User: A tryptophan on a target helix sits at the center of this site. The target is a WXG repeat protein from Pseudonocardiaceae, and the binder is a nanobody.

Target: MDLTGNSGVDDTPAELAARAEEAARALYLRTSSTVDADSLASAGEMHEVLGSLKLVVESITRCLPELGIWLEERLWTGTLGGSTPAAAGYDELTESIFEVTSALSRAHRMSSALGRELQVAQAASVDLAKQ

Starting nanobody: DVQLVESGGGLVQPGGSLRLSCVASGFKLANTIVGWVRQAPGKGLEWVSDIFLLGRTKYADSVKGRFAISRDNAKNTLYLQMNRLKPEDTAVYYCARHSGGGGEGTVSAYSIAGQGTQVTVSS

Predicted structure:
């Protein structure tokens, strides 16, 4: 993906999400022992990576409810898209938004739990970083 | 066949409380944005409150802190708890389904199907 498309504008949320995917994929490749024999330099680097991963997850956790709110507000104000035929079109749109917002709500709970486990892992690794 | 039946209105003194109910049939309240609109004597419709798909709520400034909207999905019933009532709250209150396409911040985005329930706040 070329993030520079029409260069000279501030990054959009979609562009930021794409850069996060690129960084996460690069991290996966760099931590693979079959790809990089020197994947992690030390237990100290492991501790730093766990800390940064926790922060990434916390930021994602904060974003998820906002995406759902954005959809609900656009439904409420009638600014999500053009009119559709009759009440059936509105009902179908509302059903789709309900499915998205419900999934985002579940994802938010799961992401919160992931962040807590990364905190546990990071905290447990602190003495290893002193070796 | 879509029906909305409002109840719980009445005559109350300033500072009093009332709880309005709206029983829906023919559709599920849980799958829609629903709320309350009101019409004071001689005036147009005024938006009061909404409850969103997962329970998030919004209120008109004139009622914030005094009114609380809620929904019981099992009974397909919408409620409006009205506290610290004022004479300016006097109106017919309607349960209203958000119908979309009405433009930002307008009562025209709401579909009213019931007869409403009269709330009168008077000394």
């Amino acid at each position: 993906m070329d993030l520079t498309g029409n260069s000279g504008v501030d990054d959009t949320p979609a562009e930021l999400a794409a850069r996060a995917e690129e960084a996460a994929r690069a991290l996966y490749l760099r931590t693979s022992s079959t790809v990089d024999a020197d994947s992690l330099a030390s237990a100290g680097e492991m501790h730093e990576v766990l800390g940064s991963l926790k922060l990434v997850v916390e930021s994602i956790t904060r974003c998820l409810p906002e995406l759902g709110i954005w959809l609900e507000e656009r439904l409420w104000t009638g600014t999500l898209g053009g009119s559709t035929p009759a009440a059936a079109g509105y009902d179908e749109l509302t059903e789709s938004i309900f499915e998205v917002t419900s999934a985002l709500s579940r994802a938010h709970r799961m992401s919160s739990a992931l962040g807590r486990e990364l905190q546990v892992a990071q905290a447990a690794s602190v003495d290893l970083a002193k070796q | 066949d879509v029906q909305l039946v409002e109840s719980g209105g009445g005559l109350v003194q300033p500072g009093g409380s009332l709880r309005l109910s709206c029983v829906a049939s023919g559709f599920k309240l849980a799958n829609t944005i629903v709320g309350w609109v009101r019409q004071a004597p001689g005036k147009g419709l005024e938006w009061v409150s909404d409850i969103f798909l997962l329970g998030r709520t919004k209120y008109a400034d004139s009622v914030k802190g005094r009114f609380a909207i809620s929904r019981d999905n099992a009974k397909n019933t919408l409620y409006l708890q009205m506290n610290r009532l004022k004479p300016e709250d006097t109106a017919v209150y309607y349960c209203a389904r958000h119908s979309g396409g009405g433009g930002e911040g307008t009562v025209s985005a709401y579909s009213i199907a019931g007869q409403g329930t009269q709330v009168t706040v008077s000394s």

How does the nanobody meet that tryptophan?

Advisor: It surrounds it. With each chain numbered sequentially, not by an antibody scheme, the tryptophan is target W76. Binder I33, W47, F52, K58 and H98 lie against it, while D50, H98 and Y110 hydrogen-bond to it. All structures and outcomes here are computed predictions, with no experimental measurement behind them.

User: With the start as the baseline, what does L53->F/R56->T do?

Advisor: This mutant is predicted to be deleterious. In the baseline, binder L53 rests against target I97 and F98, while binder R56 meets target I69 and forms salt bridges with E72 and E73. The mutant cannot be placed reliably. Losing the positive charge is a plausible cause, but the pair does not separate the edits.

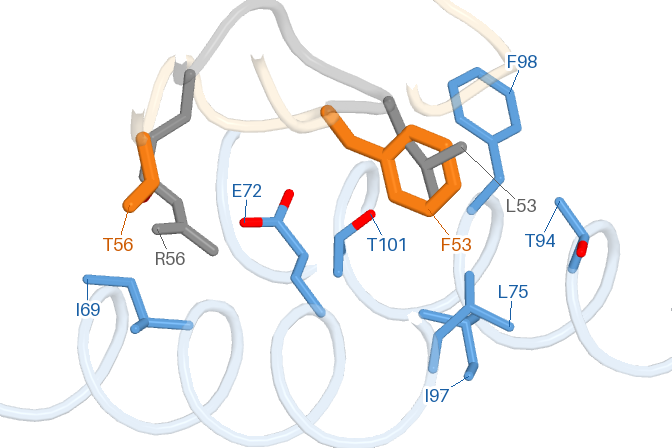
L53->F/R56->T near target I69, E72, I97 and F98, with old side chains gray, new ones orange and target residues blue. The close-ups each come from a single predicted structure, whose polar contacts are dashed; the discussion ignores those that don't recur across predictions.

User: What about G103->Y/E104->L?

Advisor: The prediction is strongly deleterious. Neither original binder residue has a steady target contact, and the mutant's placement is uncertain, so contacts do not explain the loss.

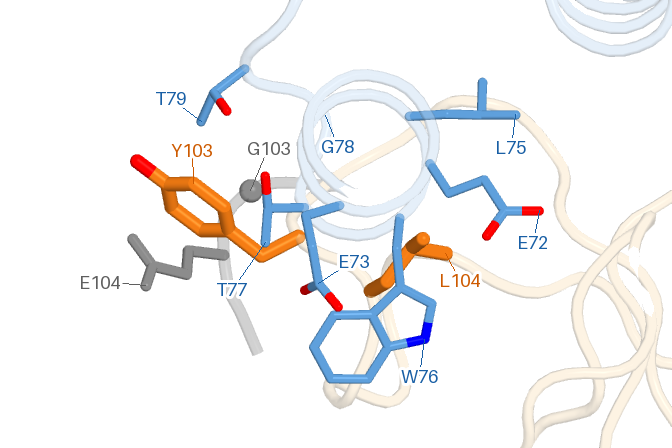
G103->Y/E104->L laid onto the baseline pose, near target W76, T77 and G78.

User: And T32->N/F52->R?

Advisor: It too is predicted to be strongly deleterious, with no dependable binding geometry. Binder T32 only grazes target T94, but binder F52 lies against target E72 and W76. Trading that ring for a flexible, charged chain may undo the packing, though the edit at 32 could contribute.

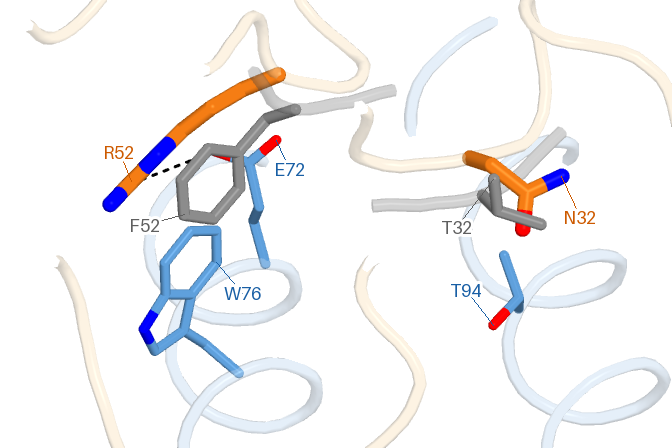
T32->N/F52->R beside target E72, W76 and T94.

User: How does I33->F fare?

Advisor: It is predicted to be deleterious. Binder I33 fits against target L75 and W76, whereas the mutant has no clear docking position. Phenylalanine is also hydrophobic, so its size or shape is the likelier problem.

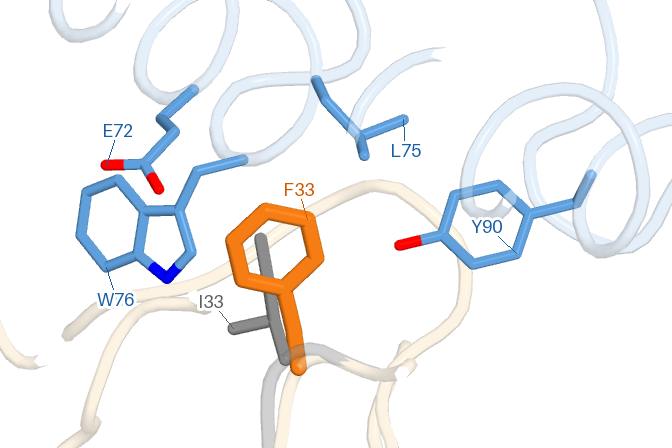
I33->F among target E72, L75, W76 and Y90.

User: What happens with E104->G?

Advisor: This edit is predicted to be beneficial and enters the baseline. Binder E104 has no stable partner on the target, but G104 makes a backbone-to-backbone hydrogen bond with target W76. Binder H98 also gains packing against target Y90. Glycine's flexibility probably lets the loop bring its main chain closer.

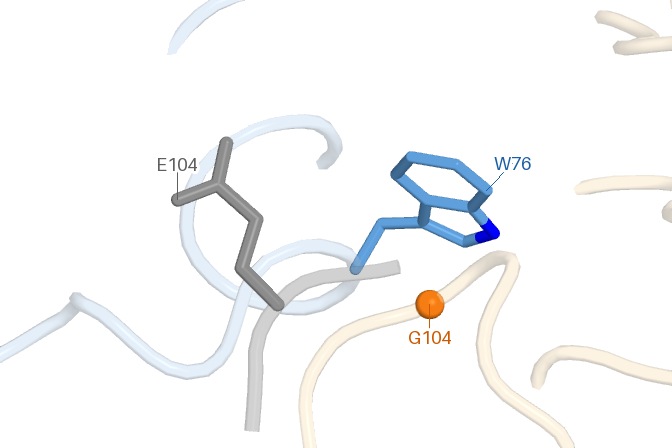
E104->G near target W76, with the old binder laid onto the new pose.

User: And A30->E?

Advisor: The prediction is neutral, so the baseline keeps A30. Alanine and glutamate both merely brush target F98, which suggests a peripheral position.

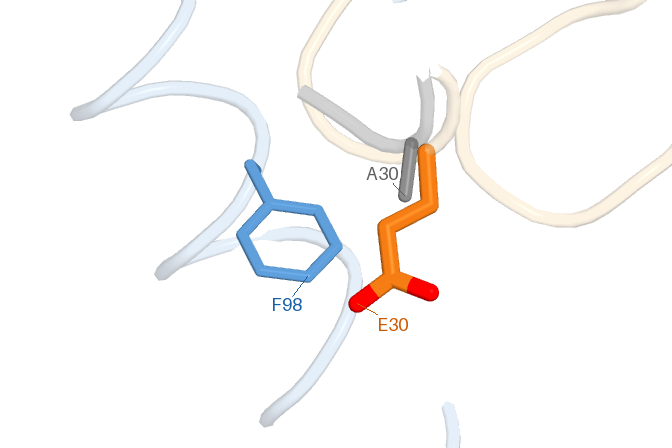
A30->E beside target F98.

User: What does D50->E/F52->Y do?

Advisor: The pair is predicted to be strongly deleterious. Binder D50 hydrogen-bonds to target W76, and binder F52 contacts target E72 and W76; the mutant yields no trustworthy arrangement. The edits add just a methylene and a hydroxyl, suggesting little spare room around the tryptophan, but either could be responsible.

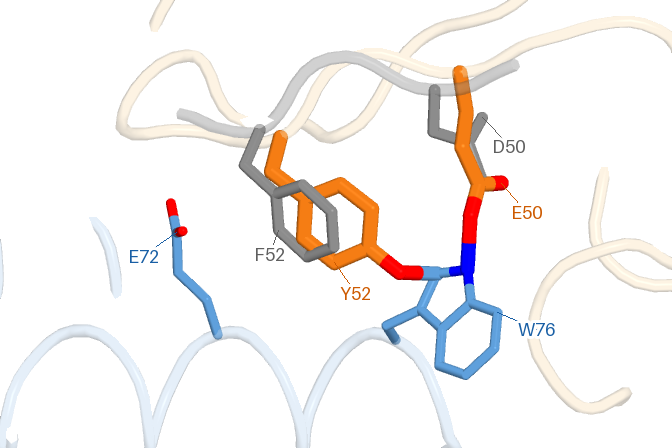
D50->E/F52->Y beside target E72 and W76.

User: How about I33->T?

Advisor: A strongly deleterious effect is predicted, and the mutant's position on the target is unresolved. Threonine is branched like isoleucine but smaller and polar, so it probably covers target L75 and W76 poorly. Together with I33->F, this points to a need for a medium-sized hydrophobic side chain.

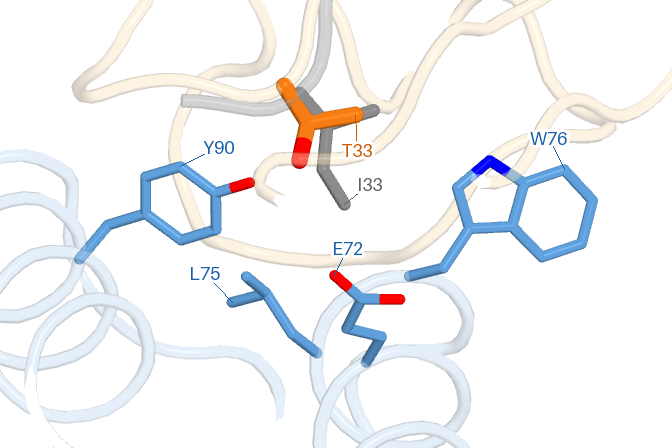
I33->T laid onto the baseline pose, near target E72, L75, W76 and Y90.

User: What does L53->F do alone?

Advisor: It is predicted to be beneficial and joins G104 in the baseline. The ring keeps leucine's contacts with target I97 and F98 and also reaches E72, L75 and T94, while its backbone hydrogen-bonds to E72. Fuller coverage of this largely hydrophobic patch seems to outweigh binder L54 losing contact with target T101. That casts suspicion on R56->T in the earlier pair, although the baselines differ.

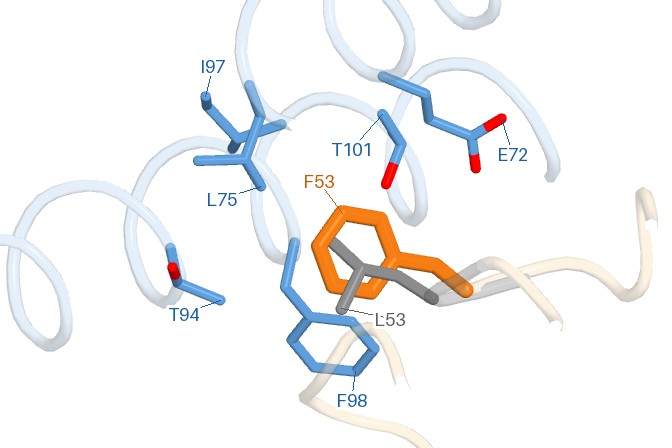
L53->F among target E72, L75, T94, I97, F98 and T101.

User: And A30->E on this baseline?

Advisor: Again it is predicted to be neutral and is not kept. Either side chain only skims target F98.

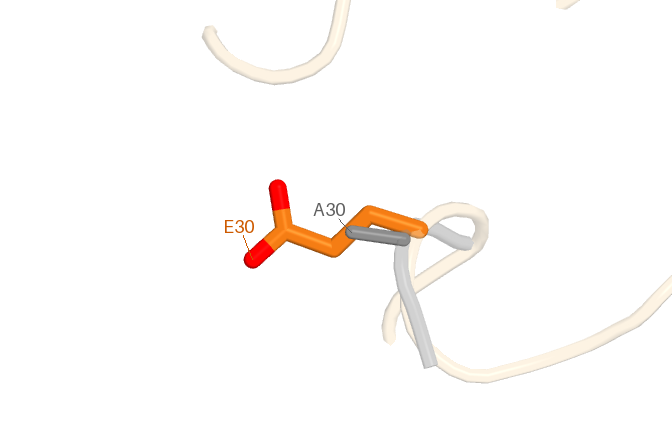
A30->E, with no target residue near enough to draw.

User: What about N31->R/T32->H?

Advisor: This mutant is predicted to be beneficial and becomes the baseline. Binder R31 keeps asparagine's contact with target F98 and adds a salt bridge to E95, while binder H32, like threonine, hardly meets target T94. Elsewhere, binder G103 gains main-chain hydrogen bonds with the backbone of target W76 and T77, and binder H98 loses its hydrogen bond and packing with target Y90. The new charge pair is a plausible contributor, but neither edit is tested alone.

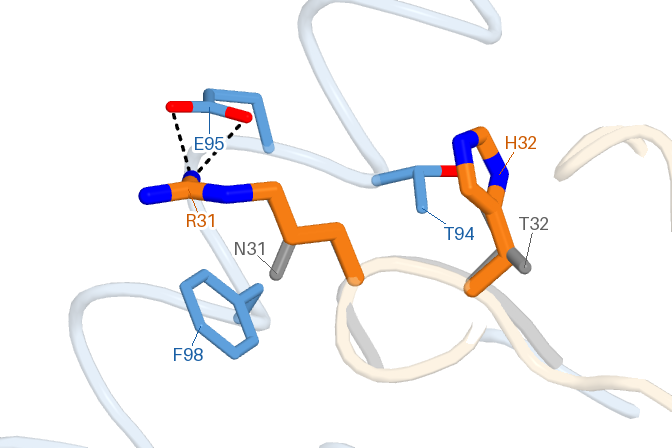
N31->R/T32->H beside target T94, E95 and F98.

User: What follows from G104->E?

Advisor: Restoring glutamate is predicted to be deleterious, so G104 stays. Its backbone hydrogen bond with target W76 gives way to a glancing contact, and binder F53 loses its hydrogen bond to target E72, although binder H98 regains one to target Y90. This supports the idea that the loop needs glycine's freedom here.

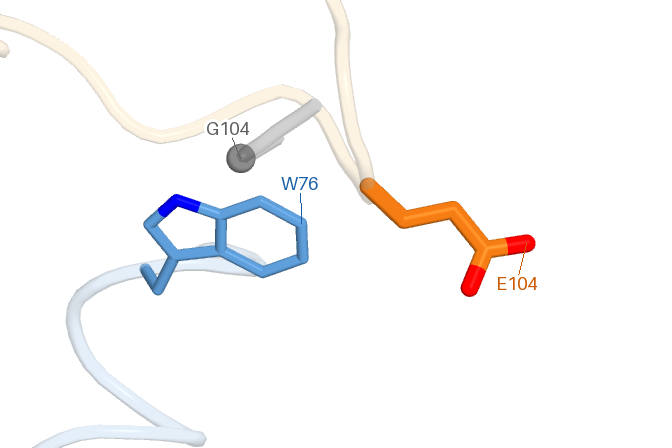
G104->E near target W76, with the old binder laid onto the new pose.

User: And G103->Y by itself?

Advisor: The prediction is deleterious. Tyrosine reaches target P85, but glycine's backbone bonds to target W76 and T77 disappear. Binder H98 recovers its contacts with target Y90, apparently without making up the difference. The bulky ring may pull the loop out of position.

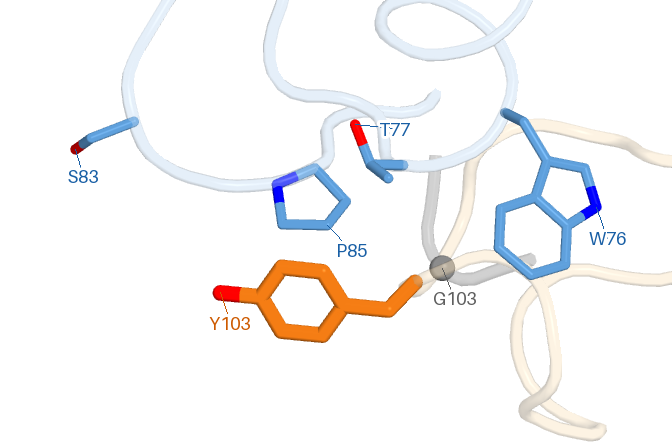
G103->Y near target W76, T77, S83 and P85.

User: How does F53->W compare?

Advisor: Tryptophan is predicted to be deleterious here. It keeps the backbone bond to target E72 and all of phenylalanine's packing partners, and binder L54 gains contact with target G68. The contacts therefore do not explain the result; the larger ring may simply fit less comfortably.

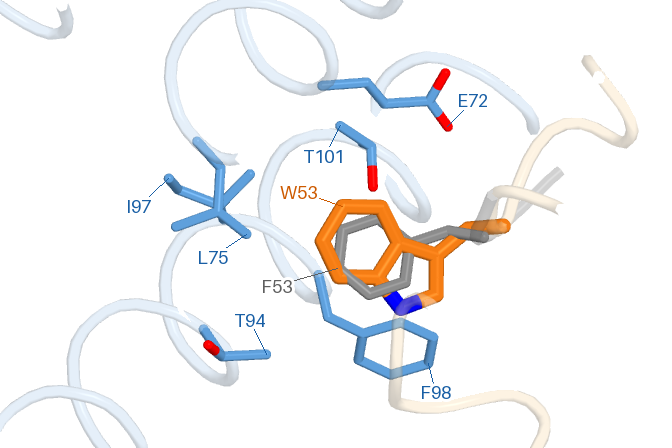
F53->W among target E72, L75, T94, I97, F98 and T101.

User: What about A30->S/F52->L?

Advisor: Together they are predicted to be deleterious. Binder S30 stays at the fringe of target F98, and binder L52 still meets target E72 and W76, but the surroundings shift. Target W76 loses packing from binder H98 and its bond with G103, and target E73 loses packing from binder R56. In exchange, binder D50 settles against target W76, and binder H98 re-engages target Y90. Leucine may support its neighbors less well than a flat ring, though serine's role is not isolated.

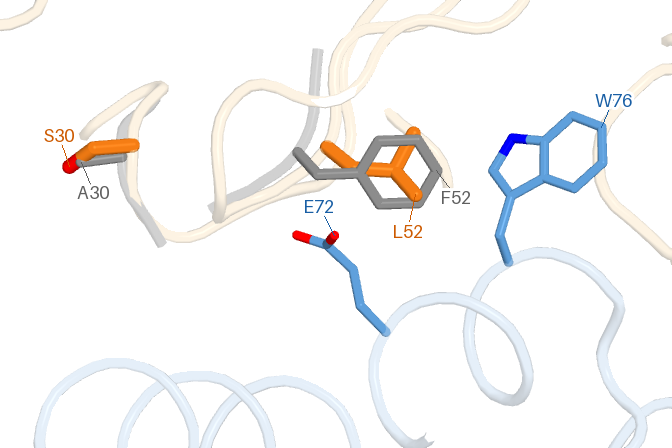
A30->S/F52->L with target E72 and W76.

User: And G100->Y?

Advisor: This edit is predicted to be deleterious. Binder G100 lightly contacts target L75, Y90, L93 and T94, whereas tyrosine grazes only Y90. Binder H98 regains its contacts with target Y90, but binder G103 loses its backbone bonds to target W76 and T77. Bulk at 100 probably displaces the loop farther along.

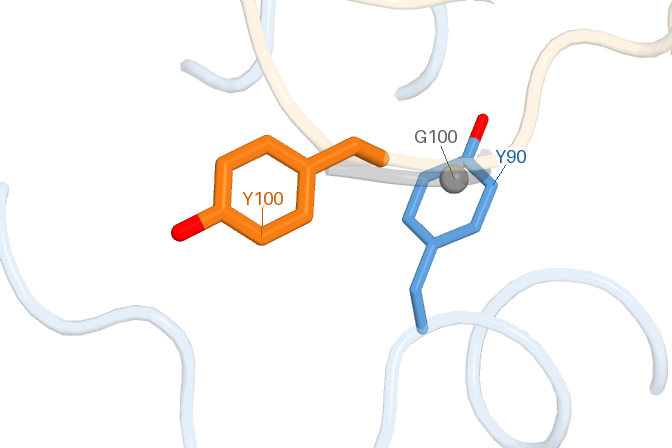
G100->Y near target Y90, with the old binder laid onto the new pose.

User: Which design comes out best overall?

Advisor: The baseline carrying N31->R/T32->H/L53->F/E104->G. These edits together are predicted to be strongly beneficial relative to the start, and the interface is modelled with confidence.

Final nanobody: DVQLVESGGGLVQPGGSLRLSCVASGFKLARHIVGWVRQAPGKGLEWVSDIFFLGRTKYADSVKGRFAISRDNAKNTLYLQMNRLKPEDTAVYYCARHSGGGGGGTVSAYSIAGQGTQVTVSS

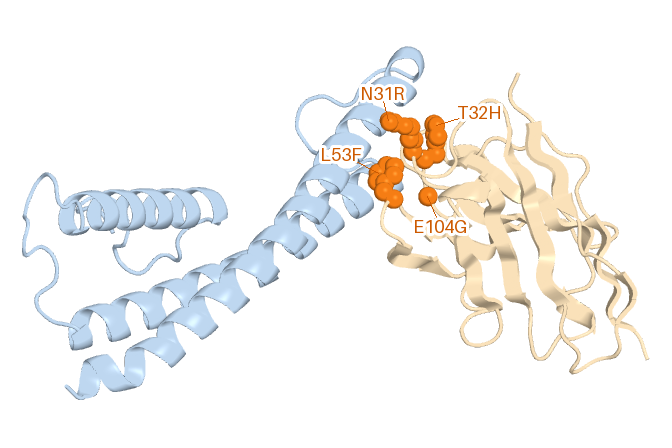
The final complex, with the target pale blue, the binder pale orange and side chains that differ from the start as orange spheres.

User: So what does this target want from a binder?

Advisor: The predictions favor a snug enclosure for target W76: medium-sized, hydrophobic I33, aromatic W47 and F52, and hydrogen bonds from D50, H98 and Y110, all on the binder. They also favor glycines at binder 100, 103 and 104, which appear to let the loop meet the backbone of target W76 and T77.

Beside that core, phenylalanine at binder 53 suits the patch around target L75, I97 and F98 better than leucine or tryptophan, and binder L54 meets target T101 and S105 in the final model. Positive side chains match the target's glutamates: binder R31 with E95, R56 with E72 and E73, and K58 with E73. Binder position 30 accepts alanine or glutamate.

The predictions argue against bulk in the glycine loop and against an aromatic or small polar residue at 33. Replacing binder D50, F52 or R56 also looks risky, although that evidence comes only from paired edits.